Engineer: What is the target?

Analyst: An SRCR domain-containing protein from the fish group Percomorphaceae, possibly just one domain of it.

Engineer: These are its sequence and our starting nanobody, each numbered sequentially rather than by an antibody scheme.

Target: MEKRVKKLKLLLLFSRLSSRAILVWGKGFGGSHHTDPHSCQGRVEIHFQGQWGTVCDDDWDLNDASVVCLQTGCGNAIAAHTNSFFGHGTGPIFLDNVNCTSTEFNLASCKSLGWGKHNCGHHEDDAGVTCSLS

Nanobody: QVQLVETGGGSVQAGDSLTLSCAASERTFSIIAMGWYRQVPGKEREPVAALRWDSGRTNYADSVEGRFTISRDNAKNTMYLRMSSLKPEDTAVYYCAALVRSSYRNTKDYWGQGTQVTVSS

Computed backbone of the complex, before any changes:
Amino acid sequence: MEKRVKKLKLLLLFSRLSSRAILVWGKGFGGSHHTDPHSCQGRVEIHFQGQWGTVCDDDWDLNDASVVCLQTGCGNAIAAHTNSFFGHGTGPIFLDNVNCTSTEFNLASCKSLGWGKHNCGHHEDDAGVTCSLS
Amino acid sequence: QVQLVETGGGSVQAGDSLTLSCAASERTFSIIAMGWYRQVPGKEREPVAALRWDSGRTNYADSVEGRFTISRDNAKNTMYLRMSSLKPEDTAVYYCAALVRSSYRNTKDYWGQGTQVTVSS
């Protein structure tokens, strides 16, 4: 049985200004995993317009992972994972070709193709991270 | 609950230097990172520089690398942006931002009201 991170109340205009991210172990290993307060690794999911969605792994690198680890309070990036290493998400794919410079406080501030724009098709390419405080 | 106050903005000539300050009004030990964003009217806010509070590690946007220096004073809970060799394209409203731990493995970002920097040729 899959479990999903509970969404915040929808205030669309204000949620566009306050972007959040979480790290999720997916169900790709025949089970499910949630954000564990003792673990700082998983599939990257971001909140946009009242929904949680994934990030496609095109050009996904340590700079990008570094921003996620910072945003989630998980320290430094150790690894940037591709090909749905932590399992497949099920929501929309919100970002692709993310190109962070490590100056950003959140993934939404990094350059990308724009919200909802991607060429990834399926969730075989969901980006993940391993952070130092995992 | 974190309040950020920017000071030091103003009008200068191309090639001049200017230092921005951002004072945080709350507990120093909950701040994870601070940084500067800037916004030109009609464009989205862009990151300029960031400083990790625990390690002192700094990062800069390519457009300001080598010209801008971010630093801190832990005793005053204040971050600075020294901007040298200013160019007209550096004209923007500069926003201080702080990333603060709100609970275990959770953070919240806070923003200042912005300070105008104008660089004339």
């Amino acid at each position: 049985m899959e479990k999903r991170v509970k969404k915040l109340k929808l205030l669309l205009l204000f949620s566009r200004l306050s972007s959040r991210a979480i790290l999720v172990w997916g169900k790709g290993f025949g089970g499910s995993h949630h954000t564990d307060p003792h673990s700082c690794q998983g599939r990257v999911e971001i909140h946009f317009q009242g929904q949680w969605g994934t990030v496609c792994d095109d050009d996904w690198d340590l700079n990008d992972a570094s921003v996620v680890c910072l945003q989630t309070g998980c320290g430094n990036a150790i690894a940037a994972h591709t090909n749905s290493f932590f399992g497949h998400g099920t929501g929309p794919i919100f970002l692709d070709n993310v190109n962070c410079t490590s100056t950003e406080f959140n993934l939404a501030s990094c350059k990308s193709l724009g919200w909802g724009k991607h060429n990834c098709g399926h969730h075989e390419d969901d980006a993940g991270v391993t952070c130092s405080l995992s | 609950q974190v309040q950020l106050v920017e000071t030091g903005g103003g009008s200068v000539q191309a090639g001049d230097s200017l230092t921005l300050s951002c004072a945080a009004s709350e507990r120093t030990f909950s701040i994870i990172a601070m940084g500067w964003y800037r916004q030109v009217p009609g464009k989205e806010r862009e990151p300029v520089a960031a400083l990790r509070w625990d390690s002192g590690r700094t990062n800069y946007a390519d457009s300001v690398e080598g010209r801008f220096t971010i630093s801190r004073d832990n005793a005053k809970n204040t971050m600075y942006l020294r901007m040298s060799s200013l160019k007209p394209e550096d004209t923007a409203v500069y926003y201080c931002a702080a990333l603060v731990r709100s609970s275990y493995r959770n953070t919240k970002d806070y923003w200042g009201q912005g300070t105008q920097v104008t660089v004339s040729s």

Where is the site?

Analyst: It spans the target's helical Leu70 and Gln71 and its loop from Ser102 to Phe105. All structures and outcomes here are computer predictions, not measurements.

Engineer: In the first round, does tyrosine in place of Asn59, with phenylalanine in place of Tyr110, help or hurt?

Analyst: It helps predicted binding, giving us the current lead. In CDR2, Tyr59 lies against the target's Ser102 and Thr103 as asparagine did, perhaps covering them better with its ring. Position 110 makes no lasting contact either way, and the nanobody's Arg52 switches its hydrogen bond from the target's Asn76 to Ser66. Neither substitution can take sole credit.

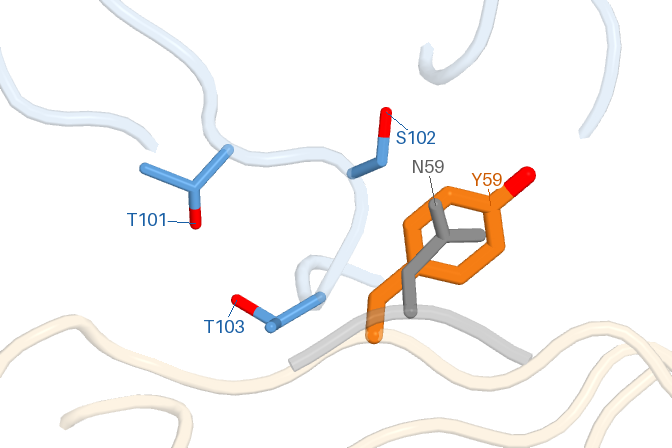
Tyrosine (orange) in place of Asn59 (gray), beside target residues Ser102 and Thr103 (blue). Here and below, any dashes link polar atoms that lie close in one sampled model; only those that persist from model to model count as bonds in the text.

Engineer: Would tyrosine in place of Ile32, with valine in place of Tyr59, bind less well than the current lead?

Analyst: Yes, far less well in the prediction, with no reliable pose. Ile32 in CDR1 rests on the target's Leu70. A ring might crowd that spot, or valine might cover too little of Ser102 and Thr103.

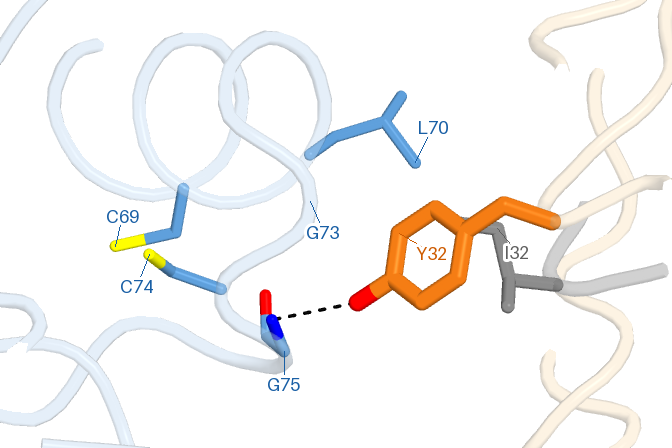
Tyrosine in place of Ile32, near the target's Leu70 and Gly73.

Engineer: Would alanine in place of Leu99, with phenylalanine in place of Arg105, outcompete the current lead?

Analyst: No, it is predicted to lose badly, without a settled placement. In CDR3, Leu99 bridges the target's Leu70 and Phe105, while Arg105 meets its Cys40. Alanine plausibly leaves a hydrophobic gap, though the other substitution may contribute.

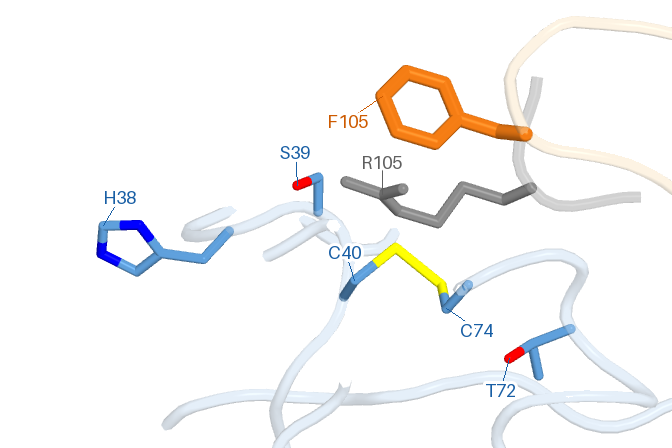
Phenylalanine in place of Arg105, overlaid on the earlier pose near the target's His38 and Cys40.

Engineer: What's the verdict on tyrosine in place of Ala33, isoleucine in place of Gly35 and tyrosine in place of Asp109?

Analyst: Unfavorable: much weaker predicted binding, and no dependable pose. Ala33 nestles against the target's Leu70 and Phe105, Gly35 grazes Phe105, and Asp109 brushes Leu17 and Ser18. All three grow, so crowding is plausible.

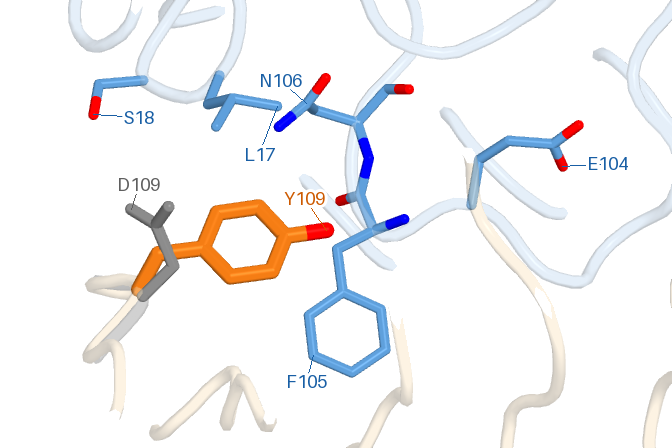
Tyrosine in place of Asp109, overlaid on the earlier pose near the target's Leu17 and Ser18.

Engineer: Does leucine in place of Ala97 help or hurt?

Analyst: It helps in the model and becomes the current lead. This CDR3 position still touches the target's Phe105, and the nanobody's Ala50 now does too. Leucine probably fills spare room around the ring.

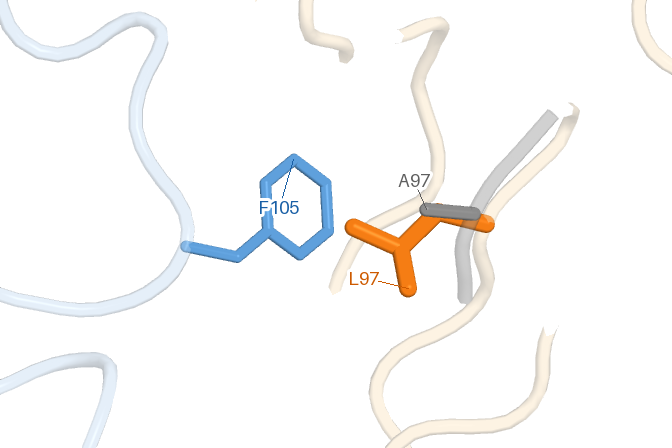
Leucine in place of Ala97, beside the target's Phe105.

Engineer: Would phenylalanine in place of Leu97, with tyrosine in place of Leu99, bind less well?

Analyst: Yes, predicted binding falls sharply and the placement becomes uncertain. Both leucines press against the target's Phe105, where two rigid rings may not fit.

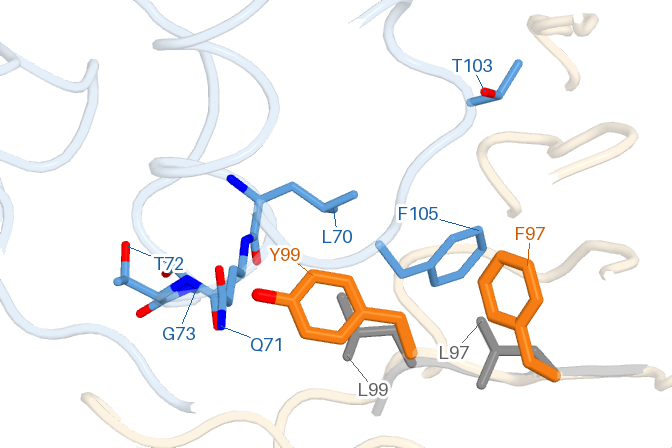
Phenylalanine in place of Leu97 and tyrosine in place of Leu99, overlaid on the earlier pose near the target's Leu70 and Phe105.

Engineer: Would isoleucine in place of Ala33, with phenylalanine in place of Thr107, outcompete the current lead?

Analyst: No, it is expected to lose heavily, with no clear pose. Thr107 in CDR3 hydrogen-bonds to the backbone of the target's Gln71, which a phenylalanine side chain cannot do. Isoleucine may also overfill Ala33's niche.

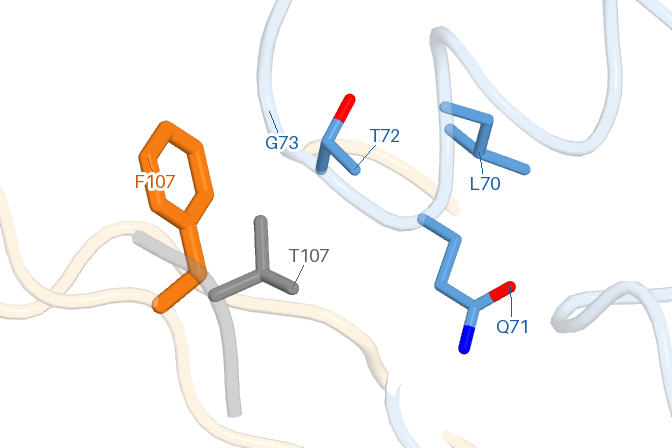
Phenylalanine in place of Thr107, overlaid on the earlier pose near the target's Gln71.

Engineer: What's the verdict on leucine in place of Tyr59, arginine in place of Leu97 and phenylalanine in place of Leu99?

Analyst: Strongly unfavorable for predicted binding, with no trustworthy pose. Burying a charge beside the target's Phe105 could be costly, but the packing on its Leu70, Ser102 and Thr103 is also at stake.

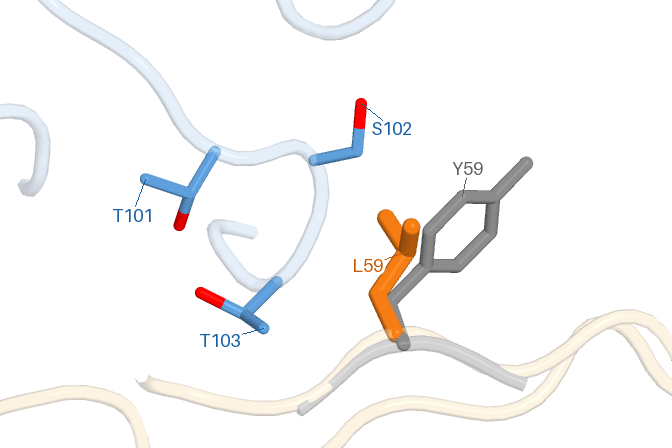
Leucine in place of Tyr59, overlaid on the earlier pose near the target's Ser102 and Thr103.

Engineer: Does serine in place of Ala33 help or hurt?

Analyst: It hurts predicted binding. Serine keeps contact with the target's Phe105 but loses Leu70. The nanobody's Ile32 also leaves Leu70, and its Arg52 loses the hydrogen bond to Ser66. A hydroxyl seems poorly suited to this nonpolar niche.

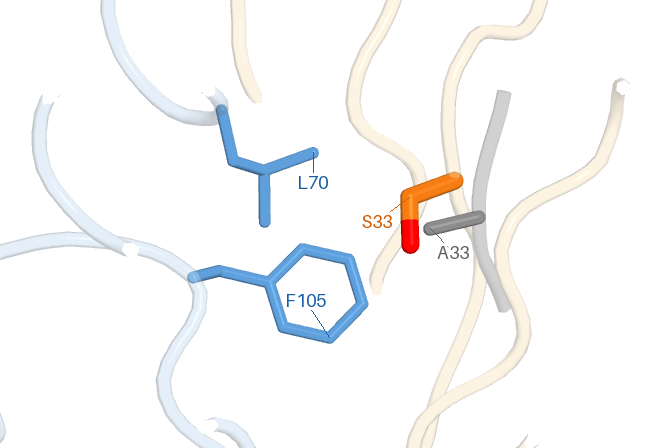
Serine in place of Ala33, beside the target's Leu70 and Phe105.

Engineer: Would glutamine in place of Tyr104, with phenylalanine in place of Asp109, bind less well?

Analyst: Yes, far less well by prediction, and no pose is convincing. In the current lead's CDR3, Tyr104 has no stable contact and Asp109 only skims the target's Leu17, so contacts don't explain this.

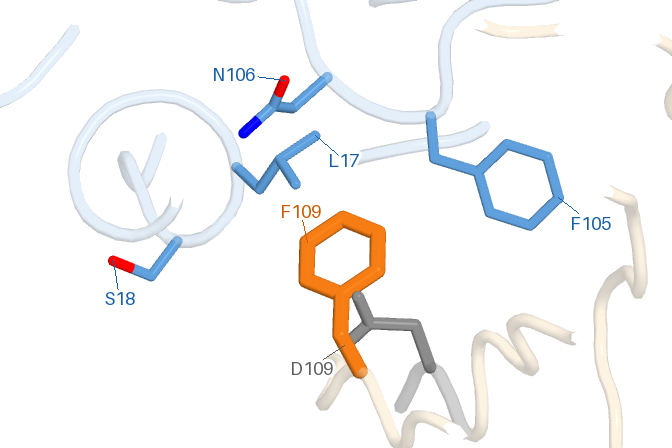
Phenylalanine in place of Asp109, near the target's Leu17 and Ser18.

Engineer: Would leucine in place of Ile32, with valine in place of Met34, outcompete the current lead?

Analyst: Yes, plausibly: it is predicted to bind better and takes over. Position 32 loosens on the target's Leu70, now just grazing it and Gly73, while 34 still only brushes Phe105. The nanobody's Tyr104 gains contact with the target's His38, so the benefit may be indirect, through loop positioning.

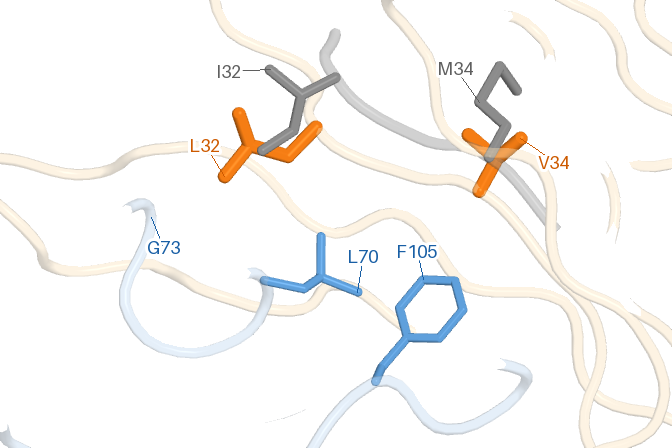
Leucine in place of Ile32 and valine in place of Met34, near the target's Leu70, Gly73 and Phe105.

Engineer: What's the verdict on methionine in place of Val34, with valine in place of Gly35?

Analyst: Unfavorable: far weaker computed binding, without a secure pose. Both CDR1 positions skim the target's Phe105. Earlier leads carry methionine, so suspicion falls on position 35, which may lack room for a branched side chain.

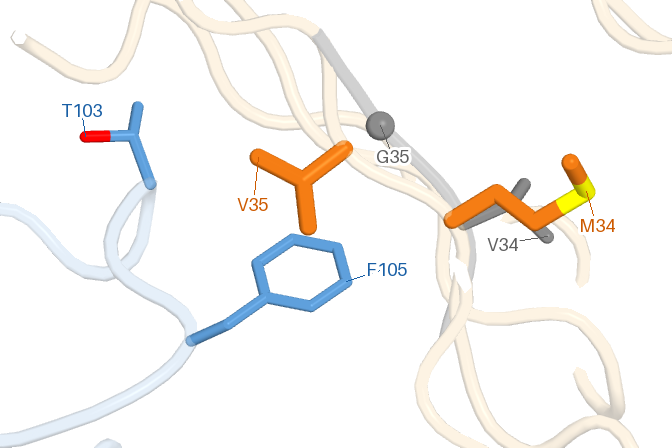
Methionine in place of Val34 and valine in place of Gly35, overlaid on the earlier pose near the target's Phe105.

Engineer: Does isoleucine in place of Leu99, with asparagine in place of Arg101, help or hurt?

Analyst: It hurts greatly in the model, leaving the pose unresolved. Isoleucine branches closer to the backbone and may fit poorly between the target's Leu70 and Phe105. Asparagine may be too short to keep the hydrogen bond from CDR3's Arg101 to the target's Gly73 backbone.

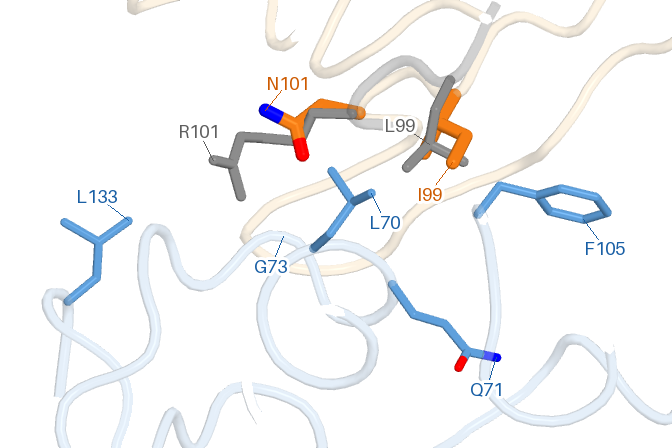
Isoleucine in place of Leu99 and asparagine in place of Arg101, near the target's Leu70, Gly73 and Phe105.

Engineer: Would tryptophan in place of Tyr59 bind less well?

Analyst: Yes, predicted binding drops steeply and no reliable pose remains. This substitution stands alone, so the target's Ser102 and Thr103 appear to accommodate tyrosine but not the broader indole.

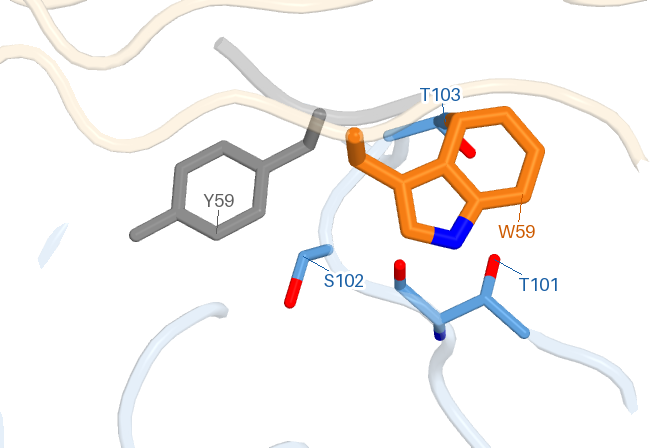
Tryptophan in place of Tyr59, beside the target's Ser102 and Thr103.

Engineer: Would phenylalanine in place of Arg27, alanine in place of Arg105 and leucine in place of Lys108 outcompete the current lead?

Analyst: Yes, the prediction improves, and this variant becomes the current lead. The pose shifts. Position 105 gives up packing on the target's His38 and Cys40 and a hydrogen bond to its Leu133 backbone. Positions 27, in CDR1, and 108, in CDR3, have no lasting contact before or after. Shedding positive charge might matter, but the contacts don't explain the gain.

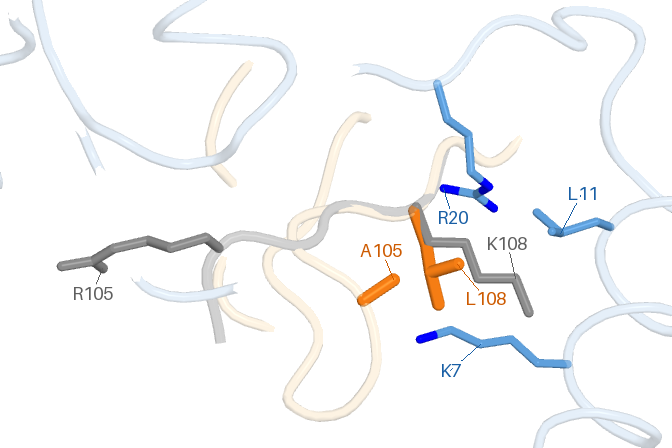
Alanine in place of Arg105 and leucine in place of Lys108, with the earlier nanobody overlaid on the new pose near the target's Lys7, Leu11 and Arg20.

Engineer: What's the verdict on methionine in place of Leu97, with tryptophan in place of Tyr104?

Analyst: Unfavorable: much weaker predicted binding. Methionine still meets the target's Phe105, and 104 has no stable contact either way. However, the pose moves and framework Tyr37 stops packing on the target's Ser109. Either substitution could be responsible.

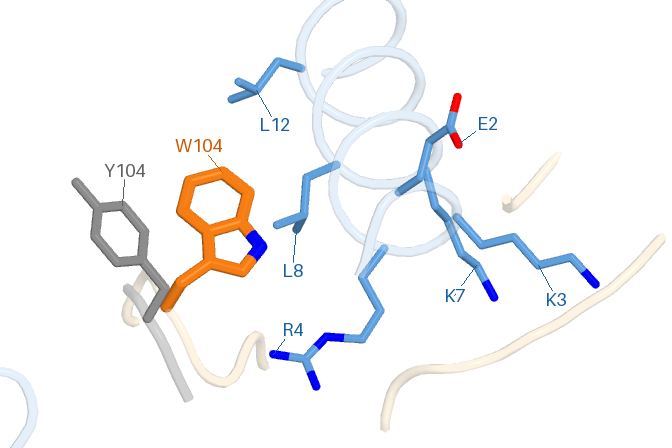
Tryptophan in place of Tyr104, near the target's Arg4, Lys7 and Leu8.

Engineer: Which design is best overall?

Analyst: The one carrying Phe27, Leu32, Val34, Tyr59, Leu97, Ala105, Leu108 and Phe110. Its predicted binding is far better than the start's, though the modelled interface is only moderately confident.

Final nanobody: QVQLVETGGGSVQAGDSLTLSCAASEFTFSILAVGWYRQVPGKEREPVAALRWDSGRTYYADSVEGRFTISRDNAKNTMYLRMSSLKPEDTAVYYCLALVRSSYANTLDFWGQGTQVTVSS

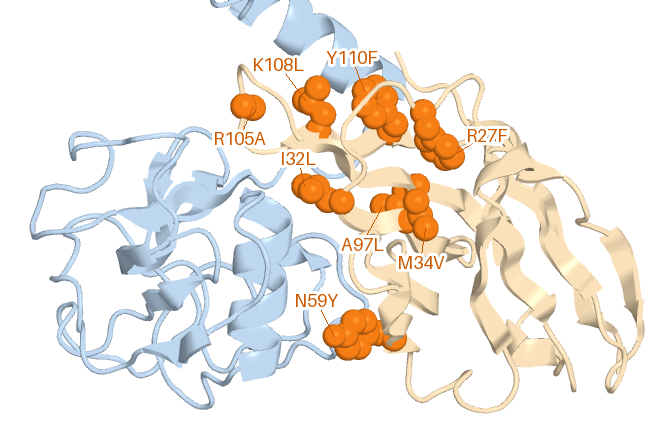
The final complex, with the target pale blue, the nanobody pale orange and side chains differing from the start as orange spheres.

Engineer: What does this target want from a binder?

Analyst: The predictions favor snug nonpolar packing around its Phe105 and Leu70: small alanines at nanobody positions 33 and 50, and leucines at 97 and 99. Tyr59 and Pro47 cover the target's loop around Thr103, and Trp111 meets its Leu17. Hydrogen bonds surround this core, from Tyr37 to the target's Ser109 and Phe105 backbone, from Arg52 to Ser66, and from Arg101 and Thr107 to the Gly73 and Gln71 backbones.

They argue most directly against serine at 33 and tryptophan at 59. Enlarging 33 or 35, replacing Leu99, or putting a ring or charge at 97 also looks risky, although those substitutions appear only in combinations.